Q: How does a small protein grip a surface that mixes greasy side chains with polar groups and exposed backbone? Covering the first is favorable, but the others need new hydrogen-bond partners once their water is displaced. That is the problem posed by this site on a threonyl/alanyl tRNA synthetase SAD domain-containing protein from Bacteroidales.

The target sequence is: METNSKFQDEAIAPMHTAEHILNQTMVRLFGCPRSTNAHIERKKSKVNYELAEAPTPEQIERIGQMVNDVIRADMPVTARMTPVDQLPESVSLSRLPDQQVREVRLVYVGNYDVCACIGAHVAHTAQLGAFRITSTSYADGQFRIVFRLDLP

The starting design, a 72-residue minibinder, is: PSEEEYERLYRAVFERLQEKTGIPFQGYMLQMIKEMTVEEFEEFLEYPLFSGLSEEDKEELIEMLRRVKELQ

The predicted pose of the binder on its target:
Amino acid sequence: METNSKFQDEAIAPMHTAEHILNQTMVRLFGCPRSTNAHIERKKSKVNYELAEAPTPEQIERIGQMVNDVIRADMPVTARMTPVDQLPESVSLSRLPDQQVREVRLVYVGNYDVCACIGAHVAHTAQLGAFRITSTSYADGQFRIVFRLDLP
Amino acid sequence: PSEEEYERLYRAVFERLQEKTGIPFQGYMLQMIKEMTVEEFEEFLEYPLFSGLSEEDKEELIEMLRRVKELQ
Repeated sequence: METNSKFQDEAIAPMHTAEHILNQTMVRLFGCPRSTNAHIERKKSKVNYELAEAPTPEQIERIGQMVNDVIRADMPVTARMTPVDQLPESVSLSRLPDQQVREVRLVYVGNYDVCACIGAHVAHTAQLGAFRITSTSYADGQFRIVFRLDLP
Repeated sequence: PSEEEYERLYRAVFERLQEKTGIPFQGYMLQMIKEMTVEEFEEFLEYPLFSGLSEEDKEELIEMLRRVKELQ
């Protein structure tokens, strides 16, 4: 059965891929959960993270550096349907006896990130151009990043 | 309903989908749920990823979204 084209919106693909890279960067740098609170738009996106302390300006600069390193590495972005009994350890599913899906679509950003995802992505990370944090805020354990992509 | 109440209602749909599939979706999925019509969501749940969901679970999810949309 053909899926609705809205689920494969190519215009959002660069920002959607940036979300994956940023989430993994935050996991690596801070050990925080991947974000489930994001607003992804073609030109500007906002993502919230659970952090015990506000990041320093140096840490914020490091986030941008790490994301841009991934972009400049021009990593392949691929997707693969994977049986649930073969999932990488980093992709955990809650088990329900009779309601569990049989396969999961995993999106890989080179060897940097893997997660379950639906939707469009770029084919290579250099297609994101340059990642630029435009503002941040921290309140009540929530760190918000607002960012843009300077597309090539 | 307030903007905060709408957020809570949509997040409930998102969290129920995660519970039923076991998949830890990212924030873009919640955004997609907010932007879909009920009809689009019905079609979305026919995507192969969701083939393990029972028809009863799909109907529950669809009804949850319908109720939120009716408030708007």

A: It has to match both the shape and the chemistry of the surface. All the structures and binding outcomes here come from computation, not from measurement.

Q: Does R11L, in the binder's first helix, improve recognition of the target?

A: No, predicted recognition worsens. R11 hydrogen-bonds to the side chain and backbone of target T36. With leucine, the candidate has no reliably modelled placement on the target. Leucine's side chain cannot donate hydrogen bonds, which probably explains the loss.

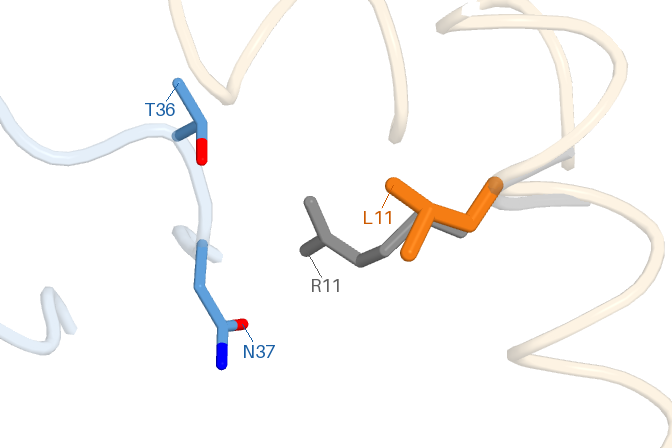
R11L is shown near target T36 and N37, with the old side chain gray, the new one orange and target residues blue. Dashes in these pictures mark polar contacts in a single prediction; only those that persist from model to model count as bonds in the text.

Q: How does binding shift if the binder takes on L30I in its second helix?

A: It likely weakens. L30 only grazes target T36, yet with isoleucine the bound arrangement becomes uncertain. So faint a contact does not explain the result, though isoleucine branches close to the backbone and may suit the helix less well.

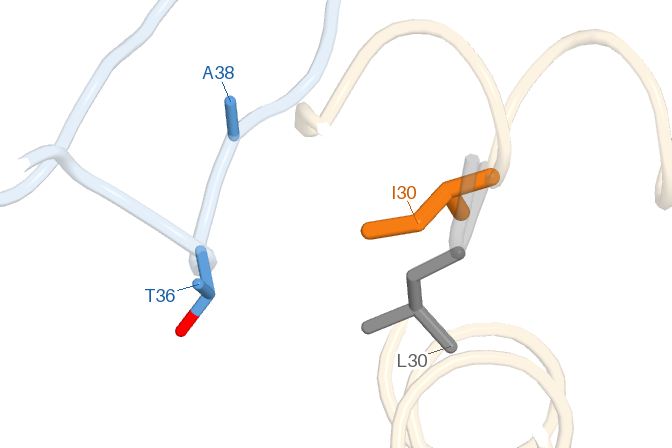
L30I is shown with target T36 and A38.

Q: Is the K20I candidate, altered in the first helix, an improvement on the best design so far?

A: No, the two are predicted to be roughly equal. K20 brushes target Q99, and isoleucine finds no lasting partner, so this side chain seems to contribute little. The mutation is not kept.

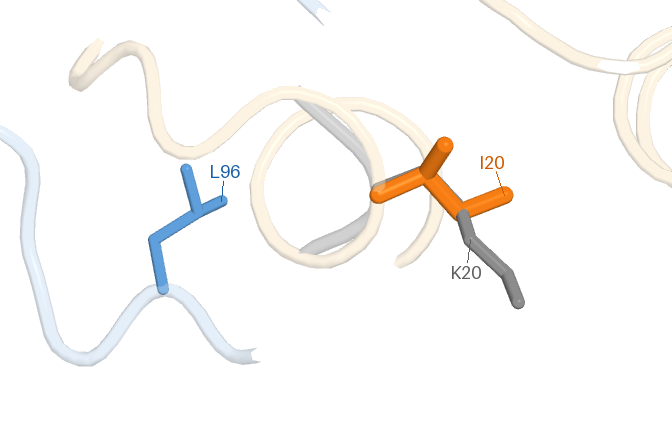
K20I is shown with target L96.

Q: With I23M, in the loop after the first helix, does the binder become less sticky?

A: Yes, it is modelled as less sticky. I23 rests against target V101, whereas methionine lies against target A116. Binder T21 also loses V101, and binder G22 loses its backbone hydrogen bond with target S94. The longer, unbranched side chain may draw the loop out of position.

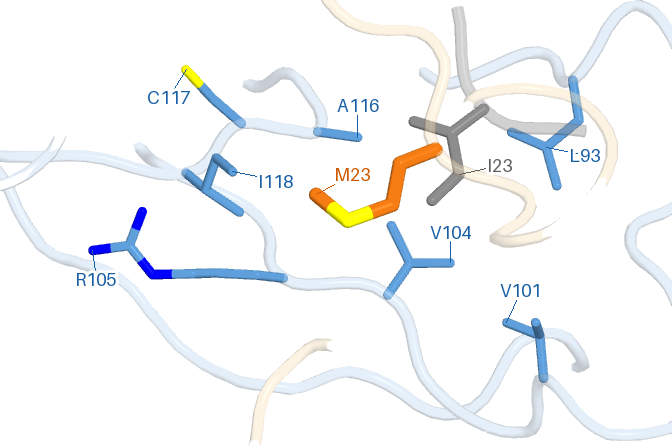
I23M is shown among target residues including L93, V101, V104 and A116.

Q: What happens to binding with Q26A, in the same loop?

A: Predicted binding drops sharply. Q26 hydrogen-bonds to target H20, N23 and R34, and the alanine candidate has no dependable docked position. Glutamine's amide both donates and accepts hydrogen bonds, which seems to suit this polar patch in a way a methyl group cannot.

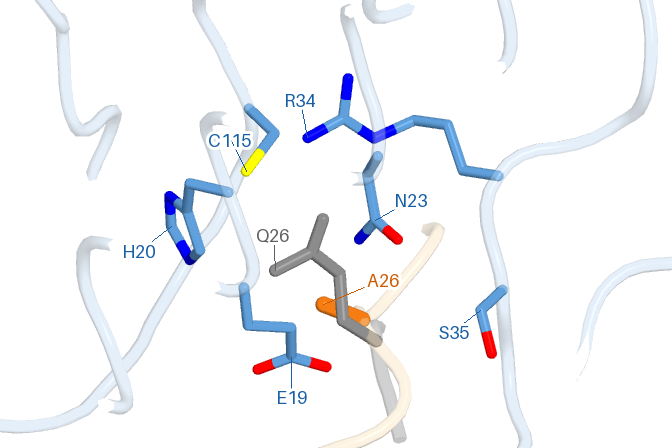
Q26A is shown with target residues including H20, N23 and R34.

Q: True or false: G27S, at the start of the second helix, favors binding.

A: False; it is expected to disfavor binding. The backbone of G27 hydrogen-bonds to target E19 and to the backbone of target S35. With serine, the complex cannot be modelled with confidence. Such a close approach plausibly leaves no room for a side chain.

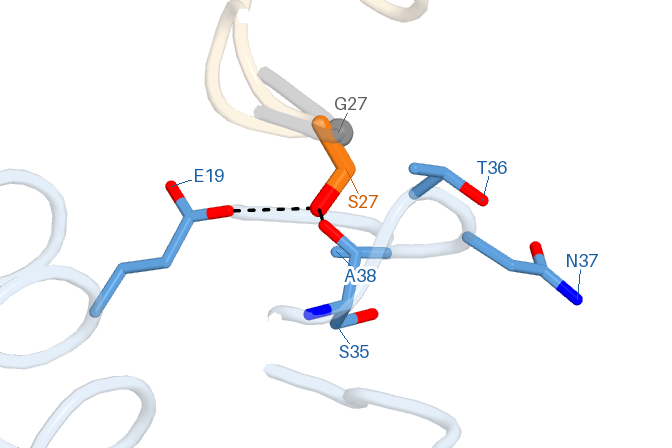
G27S is shown with target E19 and S35 through A38.

Q: Does L49A, in the loop after the third helix, give better recognition?

A: No, computed recognition is essentially unaffected. Alanine touches target I118 as leucine does, although binder T21 loses contact with target V101. Leucine's extra bulk apparently adds little here. The starting sequence remains the best design so far.

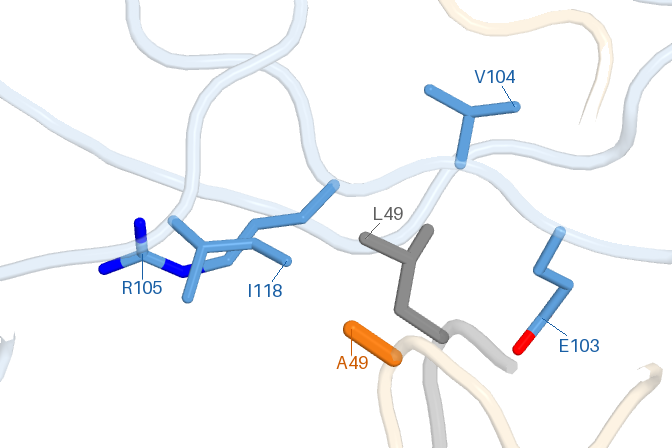
L49A is shown with target E103, V104, R105 and I118.

Q: Which way does binding move with Q31S, in the second helix?

A: It is predicted to weaken. Q31 lies against target H39 and I40 and hydrogen-bonds to the I40 backbone. The serine candidate has no clear binding position. Serine is polar too, but probably too short to supply that bond or the packing.

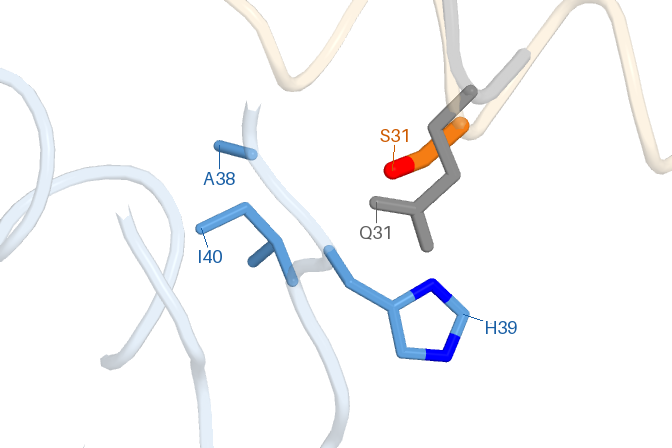
Q31S is shown with target A38, H39 and I40.

Q: Does the L49M candidate improve on the best design so far?

A: Yes, the predicted improvement is large. Leucine contacts target I118, while methionine keeps I118 and also reaches V104 and R105 on a target strand. Elsewhere, binder Q26 gains contact with target C115, and binder E40 with target K6. A long, flexible, nonpolar chain seems to cover surface that leucine and alanine both miss. L49M is carried forward.

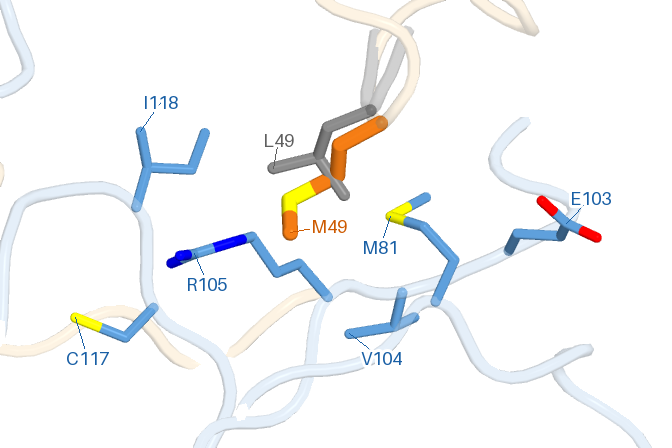
L49M is shown with target residues including V104, R105 and I118.

Q: With P24N added, in the loop after the first helix, is the binder less sticky?

A: No, it is modelled as stickier. P24 only skims target S92 and L93. N24 forms a backbone-to-backbone hydrogen bond with target V91, hydrogen-bonds to the S92 backbone and nestles against L93. Unlike proline, asparagine has a backbone NH and a polar side chain, which probably help it pair with exposed target backbone.

The neighbors adjust as well. Binder G22 switches its backbone bond from target S94 to L93, binder I23 trades target V101 for V91, and the backbone of binder T21 bonds to target Q99, while binder M29 loses target I118. The best design so far now carries L49M and P24N.

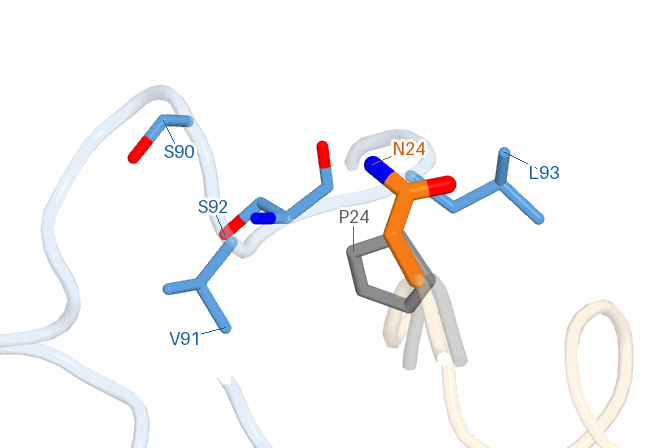
P24N is shown with target S90, V91, S92 and L93.

Q: What does I23L do to binding in that design?

A: Predicted binding stays put. I23 now contacts target V91 and V104, and leucine retains only V104. Binder Q26 gains a hydrogen bond and packing with target E19, while binder T21 loses target Q99, and binder L53 and S54 lose target Q100. The gains and losses may offset each other. Isoleucine stays.

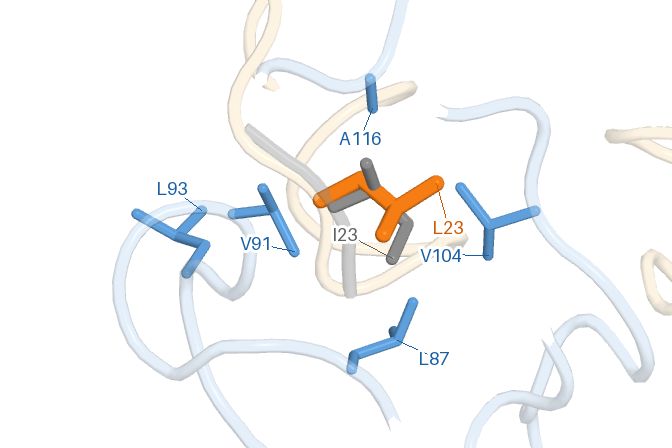
I23L is shown with target L87, V91, L93, V104 and A116.

Q: True or false: F25Y, in that same loop, favors binding relative to the best design so far.

A: False; it is computed to disfavor binding. Either ring sits against target A116. With tyrosine, binder Q26 gains contact with target E19, but binder T21, Y28 and L53 lose target Q99, I12 and Q100, respectively. The added hydroxyl finds no evident partner and may nudge the binder out of its fit.

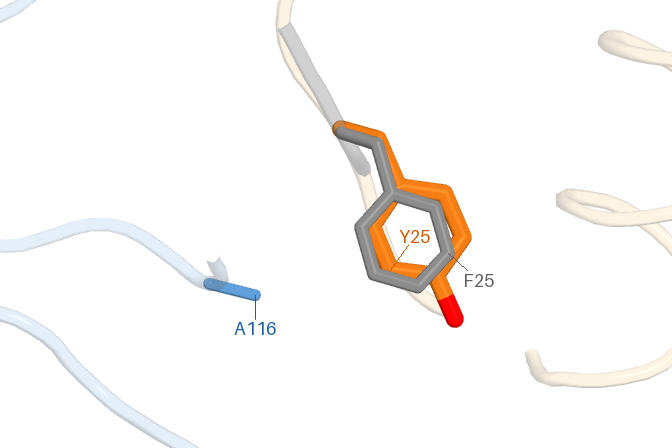
F25Y is shown with target A116.

Q: Does Q26S improve recognition of the target?

A: No, modelled recognition worsens. In this design, Q26 hydrogen-bonds to target N23 and R34 and leans on target C115. Serine makes only glancing contact with target E19, N23, S35 and T36, and the binder contacts gained at T21, G22 and I23 with P24N disappear. Taken with Q26A, this suggests that the position needs reach as well as polarity.

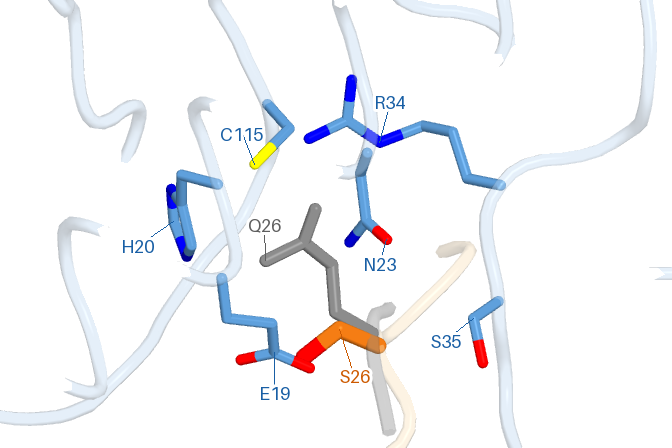
Q26S is shown with target residues including E19, N23, R34 and C115.

Q: How does binding respond to Y47F, in the loop after the third helix?

A: It is not expected to shift much. Y47 lies against target F7 and I118. Phenylalanine keeps both and adds target E2 and N4, with no clear benefit. The ring appears to do the work, and the hydroxyl seems dispensable. The mutation is not carried forward.

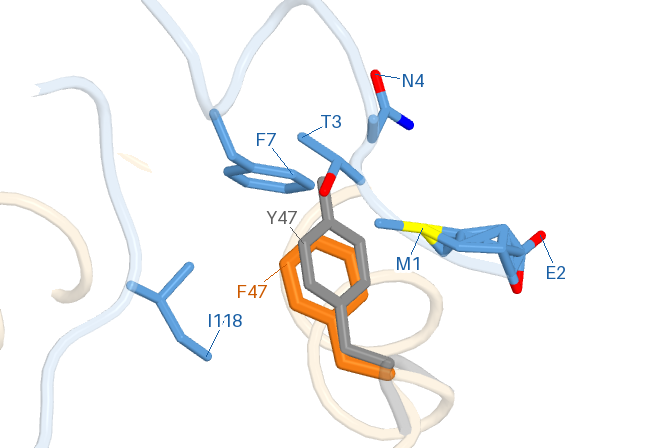
Y47F is shown with target residues including E2, N4, F7 and I118.

Q: Is P48S, next along that loop, an improvement on the best design so far?

A: No, it is a predicted step backward. Proline and serine both make only marginal contact with target M81, so the contacts offer no explanation. Proline's rigidity may help to position binder Y47 and M49 on either side.

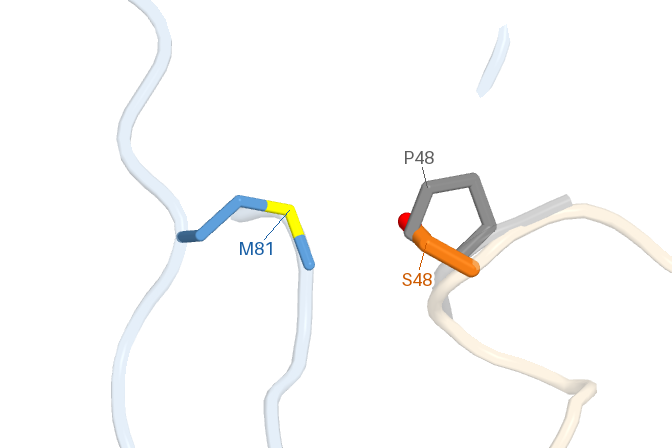
P48S is shown with target M81.

Q: With Q18E, in the first helix, does the binder hold the target less tightly?

A: Yes, the predicted hold is looser. Q18 scarcely meets target L93, and glutamate has no persistent partner. Binder M29 regains target I118, but binder T21, G22 and I23 lose target Q99, L93 and V91, respectively. The new negative charge may act indirectly, by unsettling the nearby binder loop.

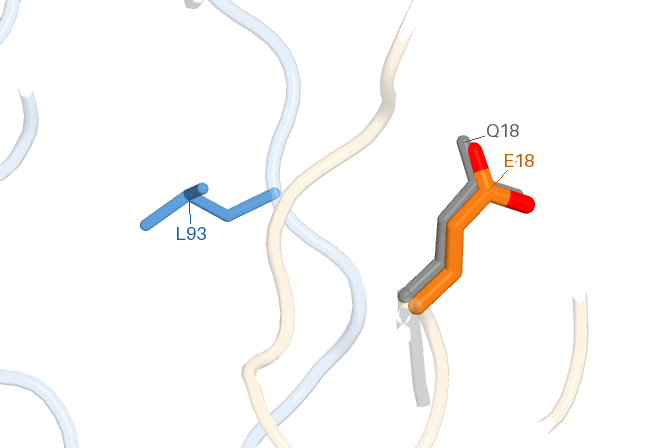
Q18E is shown with target L93.

Q: What happens to binding with M49S?

A: Computed binding decreases. M49 spans target V104, R105 and I118. Serine exchanges that packing for a hydrogen bond to the R105 backbone, and binder L53 loses target Q100. The polar bond apparently cannot replace methionine's broad coverage, so methionine stays.

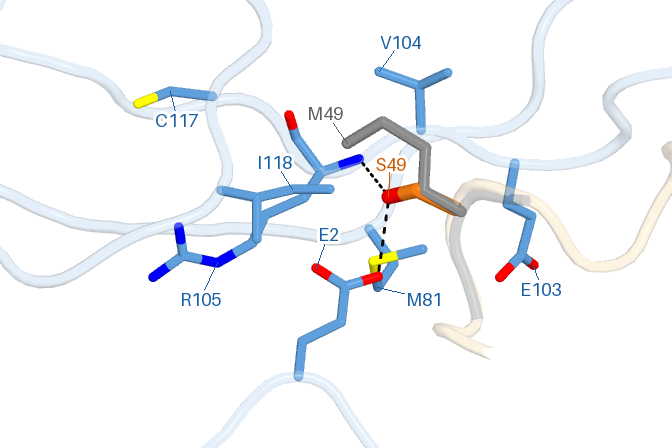
M49S is shown with target residues including V104, R105 and I118.

Q: Which design is best overall?

A: The one carrying L49M and P24N. It is predicted to bind far better than the starting design, and its interface is modelled with confidence.

Its sequence is: PSEEEYERLYRAVFERLQEKTGINFQGYMLQMIKEMTVEEFEEFLEYPMFSGLSEEDKEELIEMLRRVKELQ

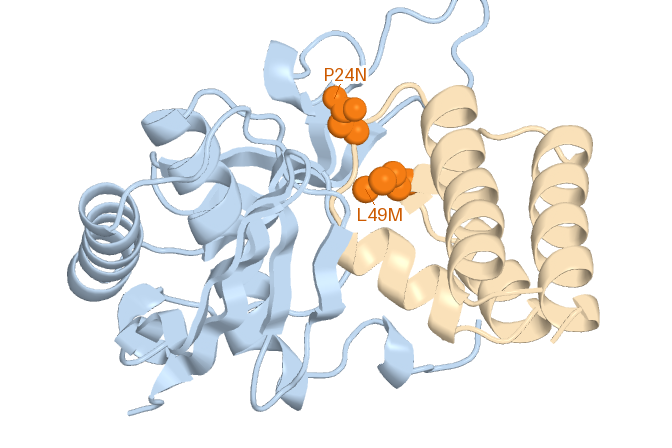
The whole final complex is shown with the target pale blue, the binder pale orange and the side chains changed by P24N and L49M as orange spheres.

Q: So what does this target want from a binder?

A: The predictions favor hydrogen bonds to its polar groups and exposed backbone. On the binder, that means arginine at 11 for target T36, glutamine at 26 for target N23 and R34, and glutamine at 31 for target I40. They also favor glycine at 27, close against target E19 and S35, and asparagine at 24 along target V91 to L93.

For packing, they favor long, flexible methionine at binder position 49, across target V104, R105 and I118. Binder position 23 accepts isoleucine or leucine against target V104, and position 47 accepts tyrosine or phenylalanine against target F7 and I118. Binder Y28, F44 and F50 also lie in the modelled interface, though no candidate tests them.

The predictions argue against shortening the binder's polar side chains at 26 and 31, and against leucine at 11, methionine at 23, tyrosine at 25, or serine at 27 or 49. They also favor keeping binder Q18, L30 and P48, since a residue that hardly meets the target can still matter to the fit.